Mutational analysis of a nanobody designed against a DUF1816 domain-containing protein

The starting design was a 121-residue nanobody (VHH) modelled on a DUF1816 domain-containing protein from Acaryochloridaceae cyanobacterium RU_4_10. Residues were numbered sequentially along each chain, not by an antibody scheme.

Target sequence: MTLTLDDRQSILSVGWWLEVGATHPLRISYFGPFEDHTAAECAKHEFLEDFEHEKANIVYARARLCEPRQRVIYENELTIEDLKTSPPTFFEALVMR

Starting design: EVQLVESGGGLVQAGGSLRLSCAASGRTDGIYITGWFRQAPGKERTFVARITIDDGSTYYADSVKGRFTISRDNAKNTVYLQMNSLKPEDTAIYYCAAVVVTEGGRLYPYWGQGTQVTVSS

Co-folded model of the target and the binder:
Amino acid sequence: MTLTLDDRQSILSVGWWLEVGATHPLRISYFGPFEDHTAAECAKHEFLEDFEHEKANIVYARARLCEPRQRVIYENELTIEDLKTSPPTFFEALVMR
Amino acid sequence: EVQLVESGGGLVQAGGSLRLSCAASGRTDGIYITGWFRQAPGKERTFVARITIDDGSTYYADSVKGRFTISRDNAKNTVYLQMNSLKPEDTAIYYCAAVVVTEGGRLYPYWGQGTQVTVSS
């Protein structure tokens, strides 16, 4: 493992997160946690607005109450659980790549 | 290594029904999710339906909900797509795809060759 304990972003707690599924590379990213659902929804709208040029790579974005296991989950780290809980568009992205 | 073979496609009148089969062979014990996709002429391949092996849960594209049913026969390693109330816009090549978990825990998709469905008015 090359990650270190000084990665503050790896401290993951139950909370409202912005979960983003994307391609190139295929991955699930978590941003947050936010104070509440409304804050995560606002962050989602700001994220989509700021990343207009990368919208073709974004498969989904959603506010979610969860405890992520990692801030970024790449294709080689994906599990069946990730596919079962993600929107069906992410399953499509996996099989279409 | 997994091989998927679709069958059951053909020509049918609007309002009719067809049942597609996706037979899996090879190391099928690693298959966890199987789904159907379709590609209409001049269009991109799109999602139709999927079924999850462990709990049998299903998910459908909005355009086919209520008309199509995905199901599985574990003894035969086969996934079915029952297509009822067919419309001309359902005309497409239908592909099955499966997500397999290998010994390393990695997810690999496998595709079938496709079967043509043509719905005439």

The nanobody sat against a largely hydrophobic, helical surface near the target's C-terminus. Its framework residues F37, R45, F47 and W111 covered target F91, E92, V95 and M96. CDR1 met target I80, L83 and F91, CDR2 reached target K84, P88 and F91, and CDR3 extended from target L78 to R97.

All structures and effects on binding were computed, and none was measured. Each candidate was compared with the incumbent, the best design up to that point.

The first candidate was G35L/Y59H. G35 in CDR1 had only grazed target F91, and Y59 in CDR2 had rested on target P88. The predicted advantage went to the incumbent. The candidate could not be placed reliably on the target. Leucine may have crowded the space near F91, but the two mutations were not separated.

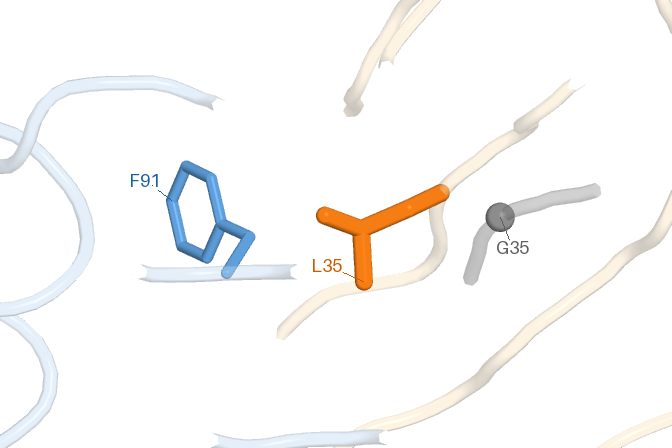
G35L beside target F91, with the old side chain in gray, the new one in orange and target residues in blue. Each close-up shows one of several predicted models, with close polar atoms joined by dashes; some don't hold up in repeat predictions, and the text doesn't count them.

V101M/Y108T changed CDR3, where V101 had touched target I80 and Y108 had no consistent partner. Calculations indicated that the pair favored complex formation, and it became the incumbent. M101 only brushed target L78, T108 made no lasting contact, and binder P109 gained target L94. These small shifts did not clearly explain the gain.

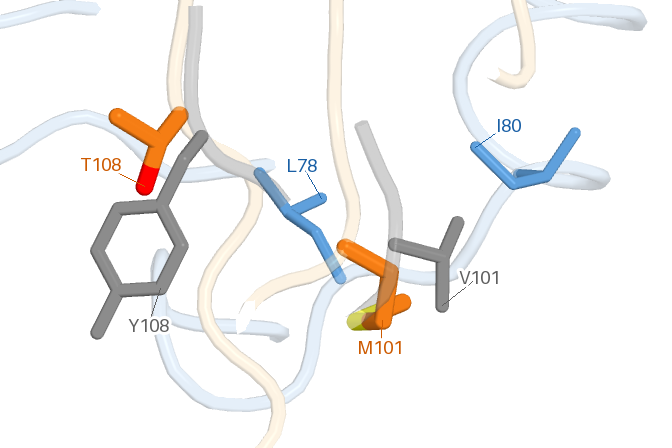
V101M/Y108T with target L78 and I80.

P109L replaced the CDR3 proline lying against target L94 and V95. Checked in silico, it looked like a major downgrade, and no dependable binding arrangement emerged. Proline restricts the backbone and occupies little space, so leucine may have disturbed the loop's shape or fitted poorly against the helix.

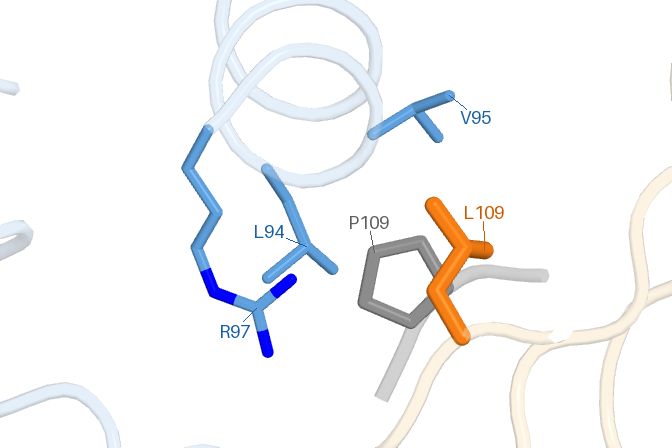
P109L with target L94, V95 and R97.

T52N altered a CDR2 residue in contact with target K84. The complex was predicted to be about equally stable, and the incumbent stayed. N52 kept that contact, although binder F37 lost target E92 and binder V99 lost target L94. Either small polar side chain apparently sufficed beside the lysine.

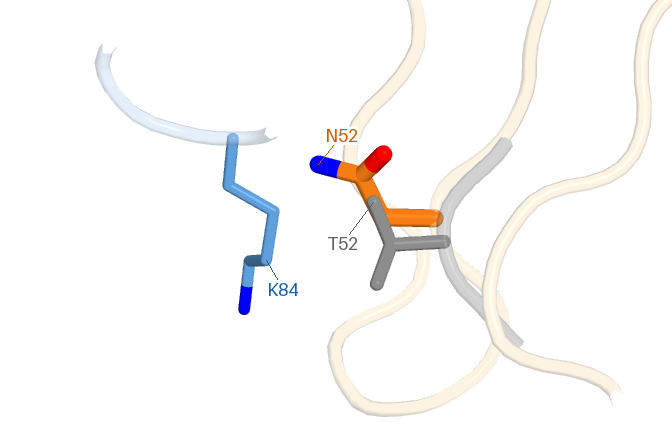
T52N with target K84.

L107T changed the CDR3 leucine nestled among target L78, I80, L83 and L94. It made predicted binding weaker. T107 hydrogen-bonded to target E75 and, through its backbone, to target R97, but of the hydrophobic partners it kept only L94. Binder M101 gained target T79, while P109 lost target L94. The short side chain's polar bonds apparently did not repay the lost packing.

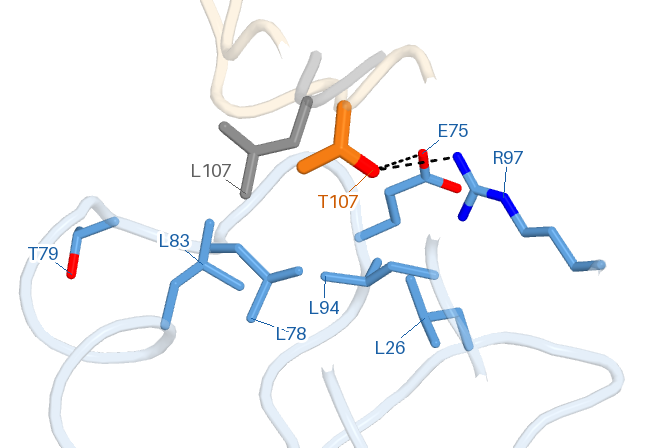
L107T with target residues including E75, L78, L83, L94 and R97.

L107Q put glutamine in place of the same leucine. Its computed performance was on a par with the incumbent, which was retained. Q107 lay against target E75 and L94 and made backbone hydrogen bonds to target E75 and R97. Elsewhere, binder Y32 gained target L83, P109 lost target L94, and D54 approached the like-charged target E81. Glutamine's greater reach may have compensated where threonine could not, so this position did not strictly need a hydrophobe.

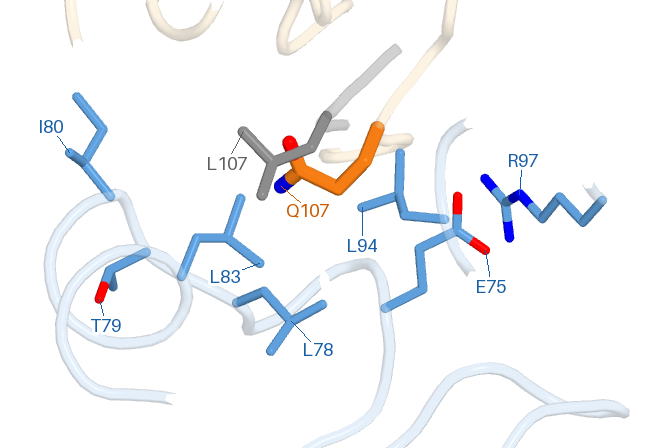
L107Q with target residues including E75, L78, L83, L94 and R97.

Y32V/P109M replaced the CDR1 tyrosine touching target I80 and the proline touching target L94 and V95. The modelled comparison favored the incumbent. Both new residues kept those partners, but binder L107 lost target I80 and W111 lost its hydrogen bond to the target V95 backbone. Removing proline may again have shifted CDR3, although the smaller residue at 32 could also have contributed.

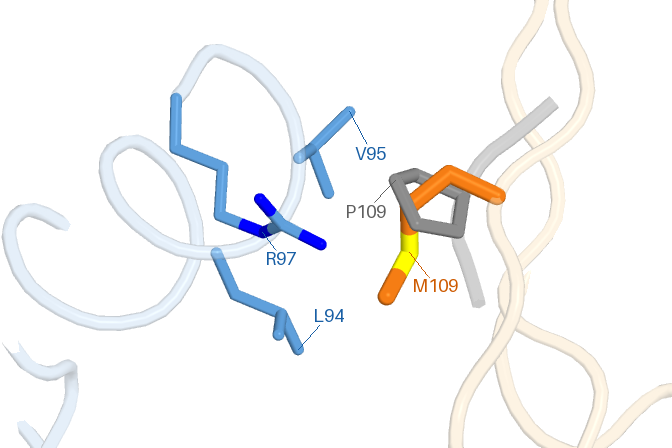
P109M with target L94, V95 and R97.

R50K/D55R changed CDR2, where R50 had lain against target F91 and D55 had formed a salt bridge with target K84. Calculations indicated that the pair disfavored complex formation. K50 retained F91 and hydrogen-bonded to the target L83 backbone, whereas R55 had no consistent partner. Swapping an acid for a positive charge near K84 was a plausible, though not isolated, cause.

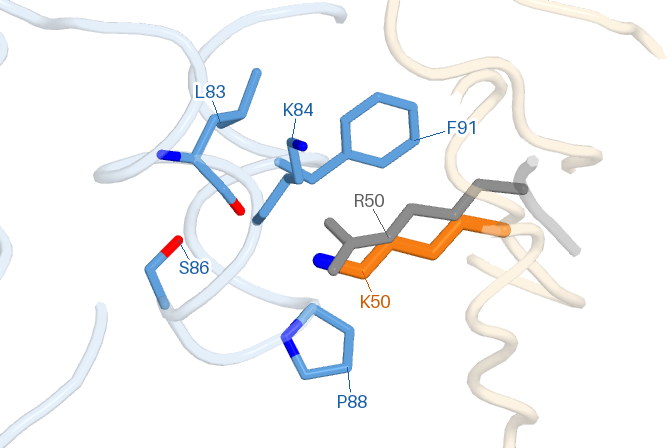
R50K with target residues including L83, K84 and F91.

R50K/P109L combined mutations at the arginine on target F91 and the proline on target L94 and V95. In silico, it appeared to be a severe downgrade, with no trustworthy placement on the target. P109L alone had behaved the same way, so this revealed little about lysine at 50.

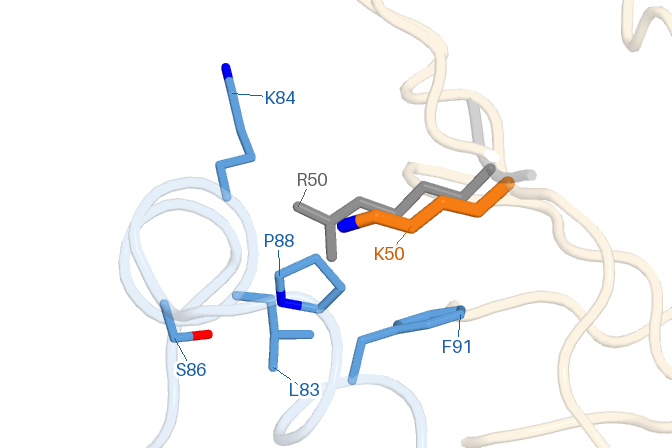
R50K with target residues including L83, F91 and P88.

Y32W enlarged the CDR1 aromatic residue that had touched target I80. The complex was predicted to be far more stable, and the candidate became the incumbent. W32 spread across target L78, T79, I80 and L83. Binder D54 gained target I80, S57 gained target K84, and L107 formed a backbone hydrogen bond to target E75. L107 also gave up target I80 and L83, and P109 lost target L94. The broad indole ring probably covered this mostly nonpolar patch more completely than tyrosine had.

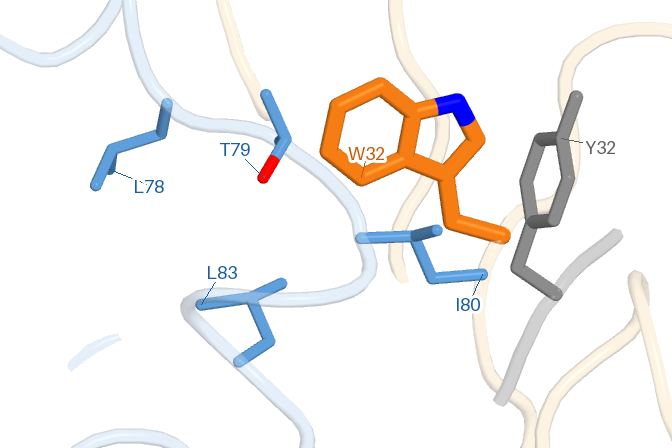
Y32W with target L78, T79, I80 and L83.

W32M/R106E replaced that tryptophan together with a CDR3 arginine lying near the like-charged target R97. It made predicted binding much weaker. M32 retained only target I80, and E106 merely skimmed target N76 without pairing with R97. Binder I33 gained target I80 and L107 regained target L83, but the contacts of D54, S57 and L107 that had arrived with tryptophan disappeared. A flexible hydrophobe seemed a poor substitute for the ring, although R106E may have shared the cost.

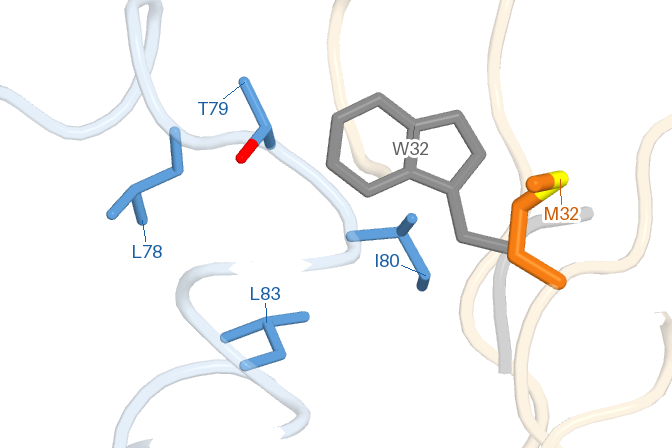
W32M with target L78, T79, I80 and L83.

W32Y/D54S restored tyrosine on the same patch and changed D54 in CDR2, which had touched target I80 and salt-bridged target K84 while lying near target E81. This form was computed to perform far worse than the incumbent. Y32 reached only I80, S54 lost the salt bridge, and binder S57 lost K84. Undoing Y32W could have explained much of the drop, leaving the aspartate's value uncertain.

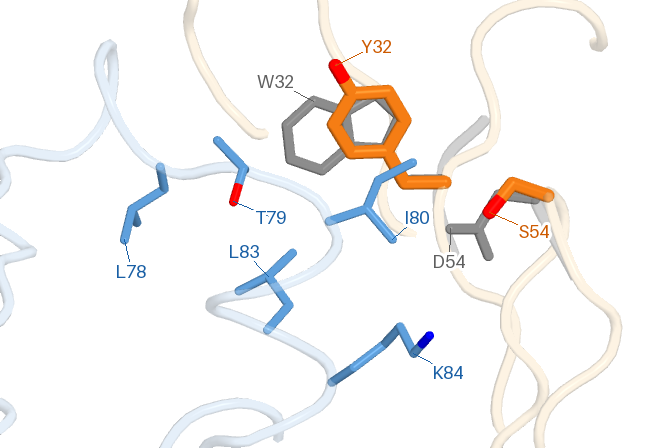
W32Y/D54S with target L78, T79, I80, L83 and K84.

R50K/T52D changed R50, which by then both touched target F91 and hydrogen-bonded to the target L83 backbone, and T52, which met target K84. The incumbent held the predicted advantage. K50 kept only F91, and D52 touched K84 without forming a salt bridge. Binder P109 regained target L94, but W32 lost target L78, T79 and L83. The CDR2 mutations may therefore have unseated the tryptophan indirectly.

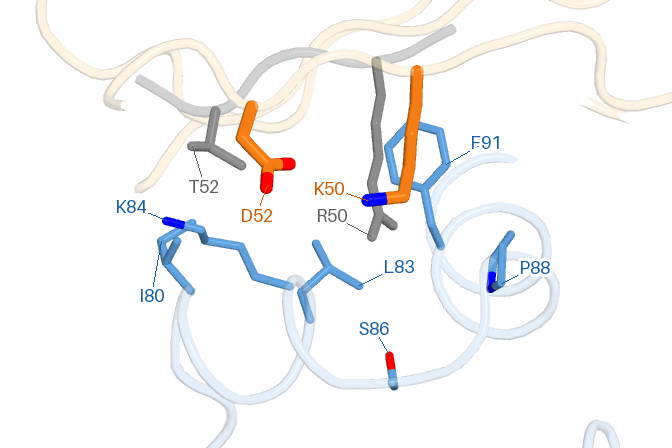
R50K/T52D with target residues including I80, L83, K84 and F91.

D54G/L107F replaced the aspartate on target I80 and K84, and the leucine that touched target L78 and L94 and made backbone bonds to target E75 and R97. Calculations indicated that the pair strongly disfavored complex formation. F107 kept those interactions and added packing with target E75 and L83. However, G54 lost contact with the target, binder W32 lost target L78, and S57 lost target K84. The missing salt bridge, or competition between the two rings, may have outweighed the extra packing.

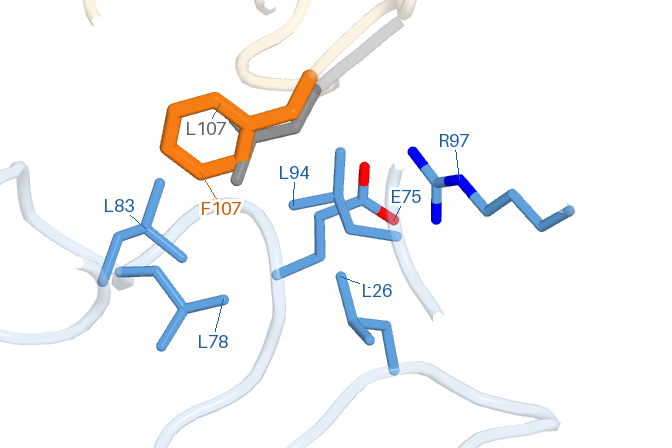
L107F with target residues including E75, L78, L83, L94 and R97.

Y59W/G105A enlarged the tyrosine on target P88 and a CDR3 glycine that had grazed target E75 and N76. In silico, it looked like a wash, and the incumbent remained. W59 reached target P87 as well as P88, and A105 settled against target N76. These peripheral positions apparently tolerated added bulk without profiting from it.

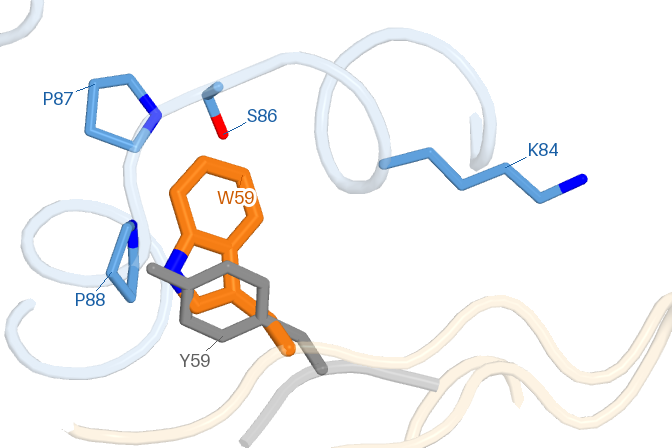
Y59W with target K84, S86, P87 and P88.

D55Y/S57Y changed two CDR2 partners of target K84, the salt-bridging aspartate and the serine beside the lysine. The modelled complex was less stable. Y57 stayed against K84, but Y55 hardly reached it. As with D55R, the loss accompanied removal of the acid, suggesting that aromatic contact could not replace charge pairing here.

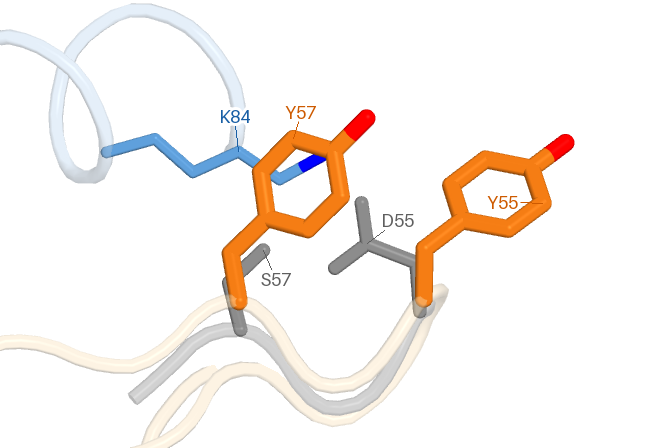
S57Y/D55Y with target K84.

I53W/A97F changed I53 in CDR2, which had brushed target I80, and the binder's A97 in CDR3, which by then had no consistent partner. It made predicted binding stronger and became the incumbent. W53 remained marginal, while F97 lay against target F91 and V95. Binder I33 gained target I80, although F37 lost target F91 and W111 lost its bond to the target V95 backbone. Phenylalanine plausibly filled a hydrophobic gap, but neither mutation was tested alone.

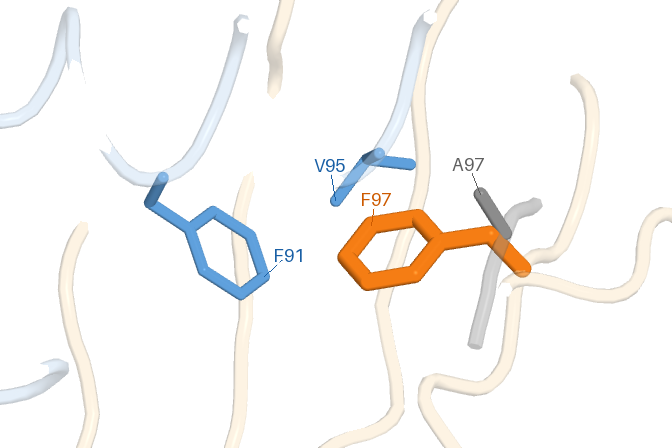
A97F with target F91 and V95.

I33G/Y59F removed the CDR1 side chain touching target I80, L83 and F91, and the hydroxyl of the tyrosine on target P88. This form was predicted to perform worse than the incumbent. F59 kept P88, but G33 had no lasting contact. Binder F47 also lost target F91, and R50 lost its bond to the target L83 backbone. A cavity left by the isoleucine was the likelier cause.

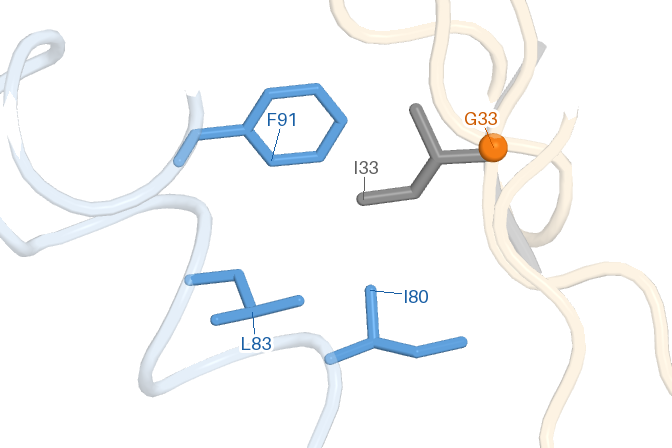
I33G with target I80, L83 and F91.

R50H/R106Y replaced the arginine engaging target F91 and the target L83 backbone, and the arginine near target R97. The computed advantage lay with the incumbent. Y106 rested against target E75 and N76 and removed the like-charge pairing, while H50 kept F91 but lost the hydrogen bond. Histidine may have been too short to reach L83, though its effect was not isolated.

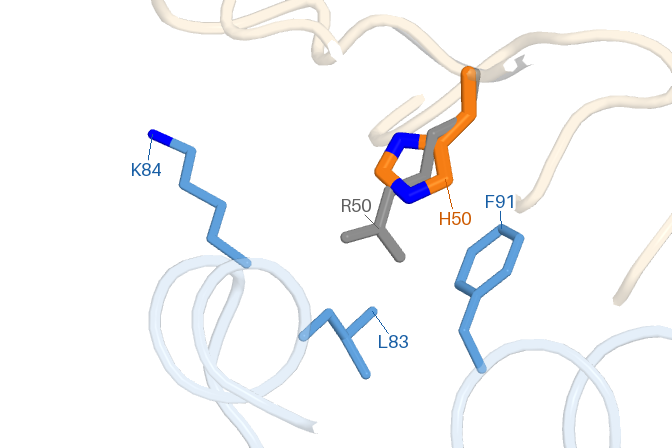
R50H with target L83, K84 and F91.

The best design overall carried Y32W/I53W/A97F/V101M/Y108T. It was predicted to bind far better than the starting design, and its interface was modelled with confidence.

Final design: EVQLVESGGGLVQAGGSLRLSCAASGRTDGIWITGWFRQAPGKERTFVARITWDDGSTYYADSVKGRFTISRDNAKNTVYLQMNSLKPEDTAIYYCFAVVMTEGGRLTPYWGQGTQVTVSS

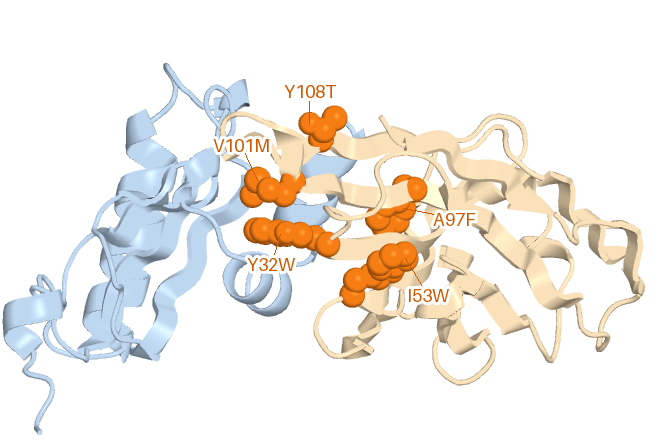
The whole final complex, with the target in pale blue, the binder in pale orange and side chains differing from the start as orange spheres.

Overall, the predictions favored broad nonpolar coverage of two neighboring target surfaces. Over target L78, T79, I80 and L83, tryptophan at binder position 32 gave the clearest single-mutation gain, with I33 extending the cover to target F91. Across target F91 to M96, the preferred design placed binder F37, F47, F97, V99, P109 and W111, with R45 at the edge. Binder position 107 accepted leucine or glutamine, each reaching target L94 while its backbone bonded to target E75 and R97.

On the polar side, the predictions favored acids at binder positions 54 and 55 to pair with target K84, despite the nearby target E81. They also favored arginine at 50, spanning target F91 and the L83 backbone. Both preferences rested on combined mutations and were therefore less certain.

The predictions argued against replacing binder P109, particularly with leucine, and against threonine at 107. Candidates with smaller side chains at 32 or 33, or without the CDR2 acids, also fell behind, as did G35L/Y59H. Added bulk at the rim, at binder positions 59 and 105, brought no predicted benefit.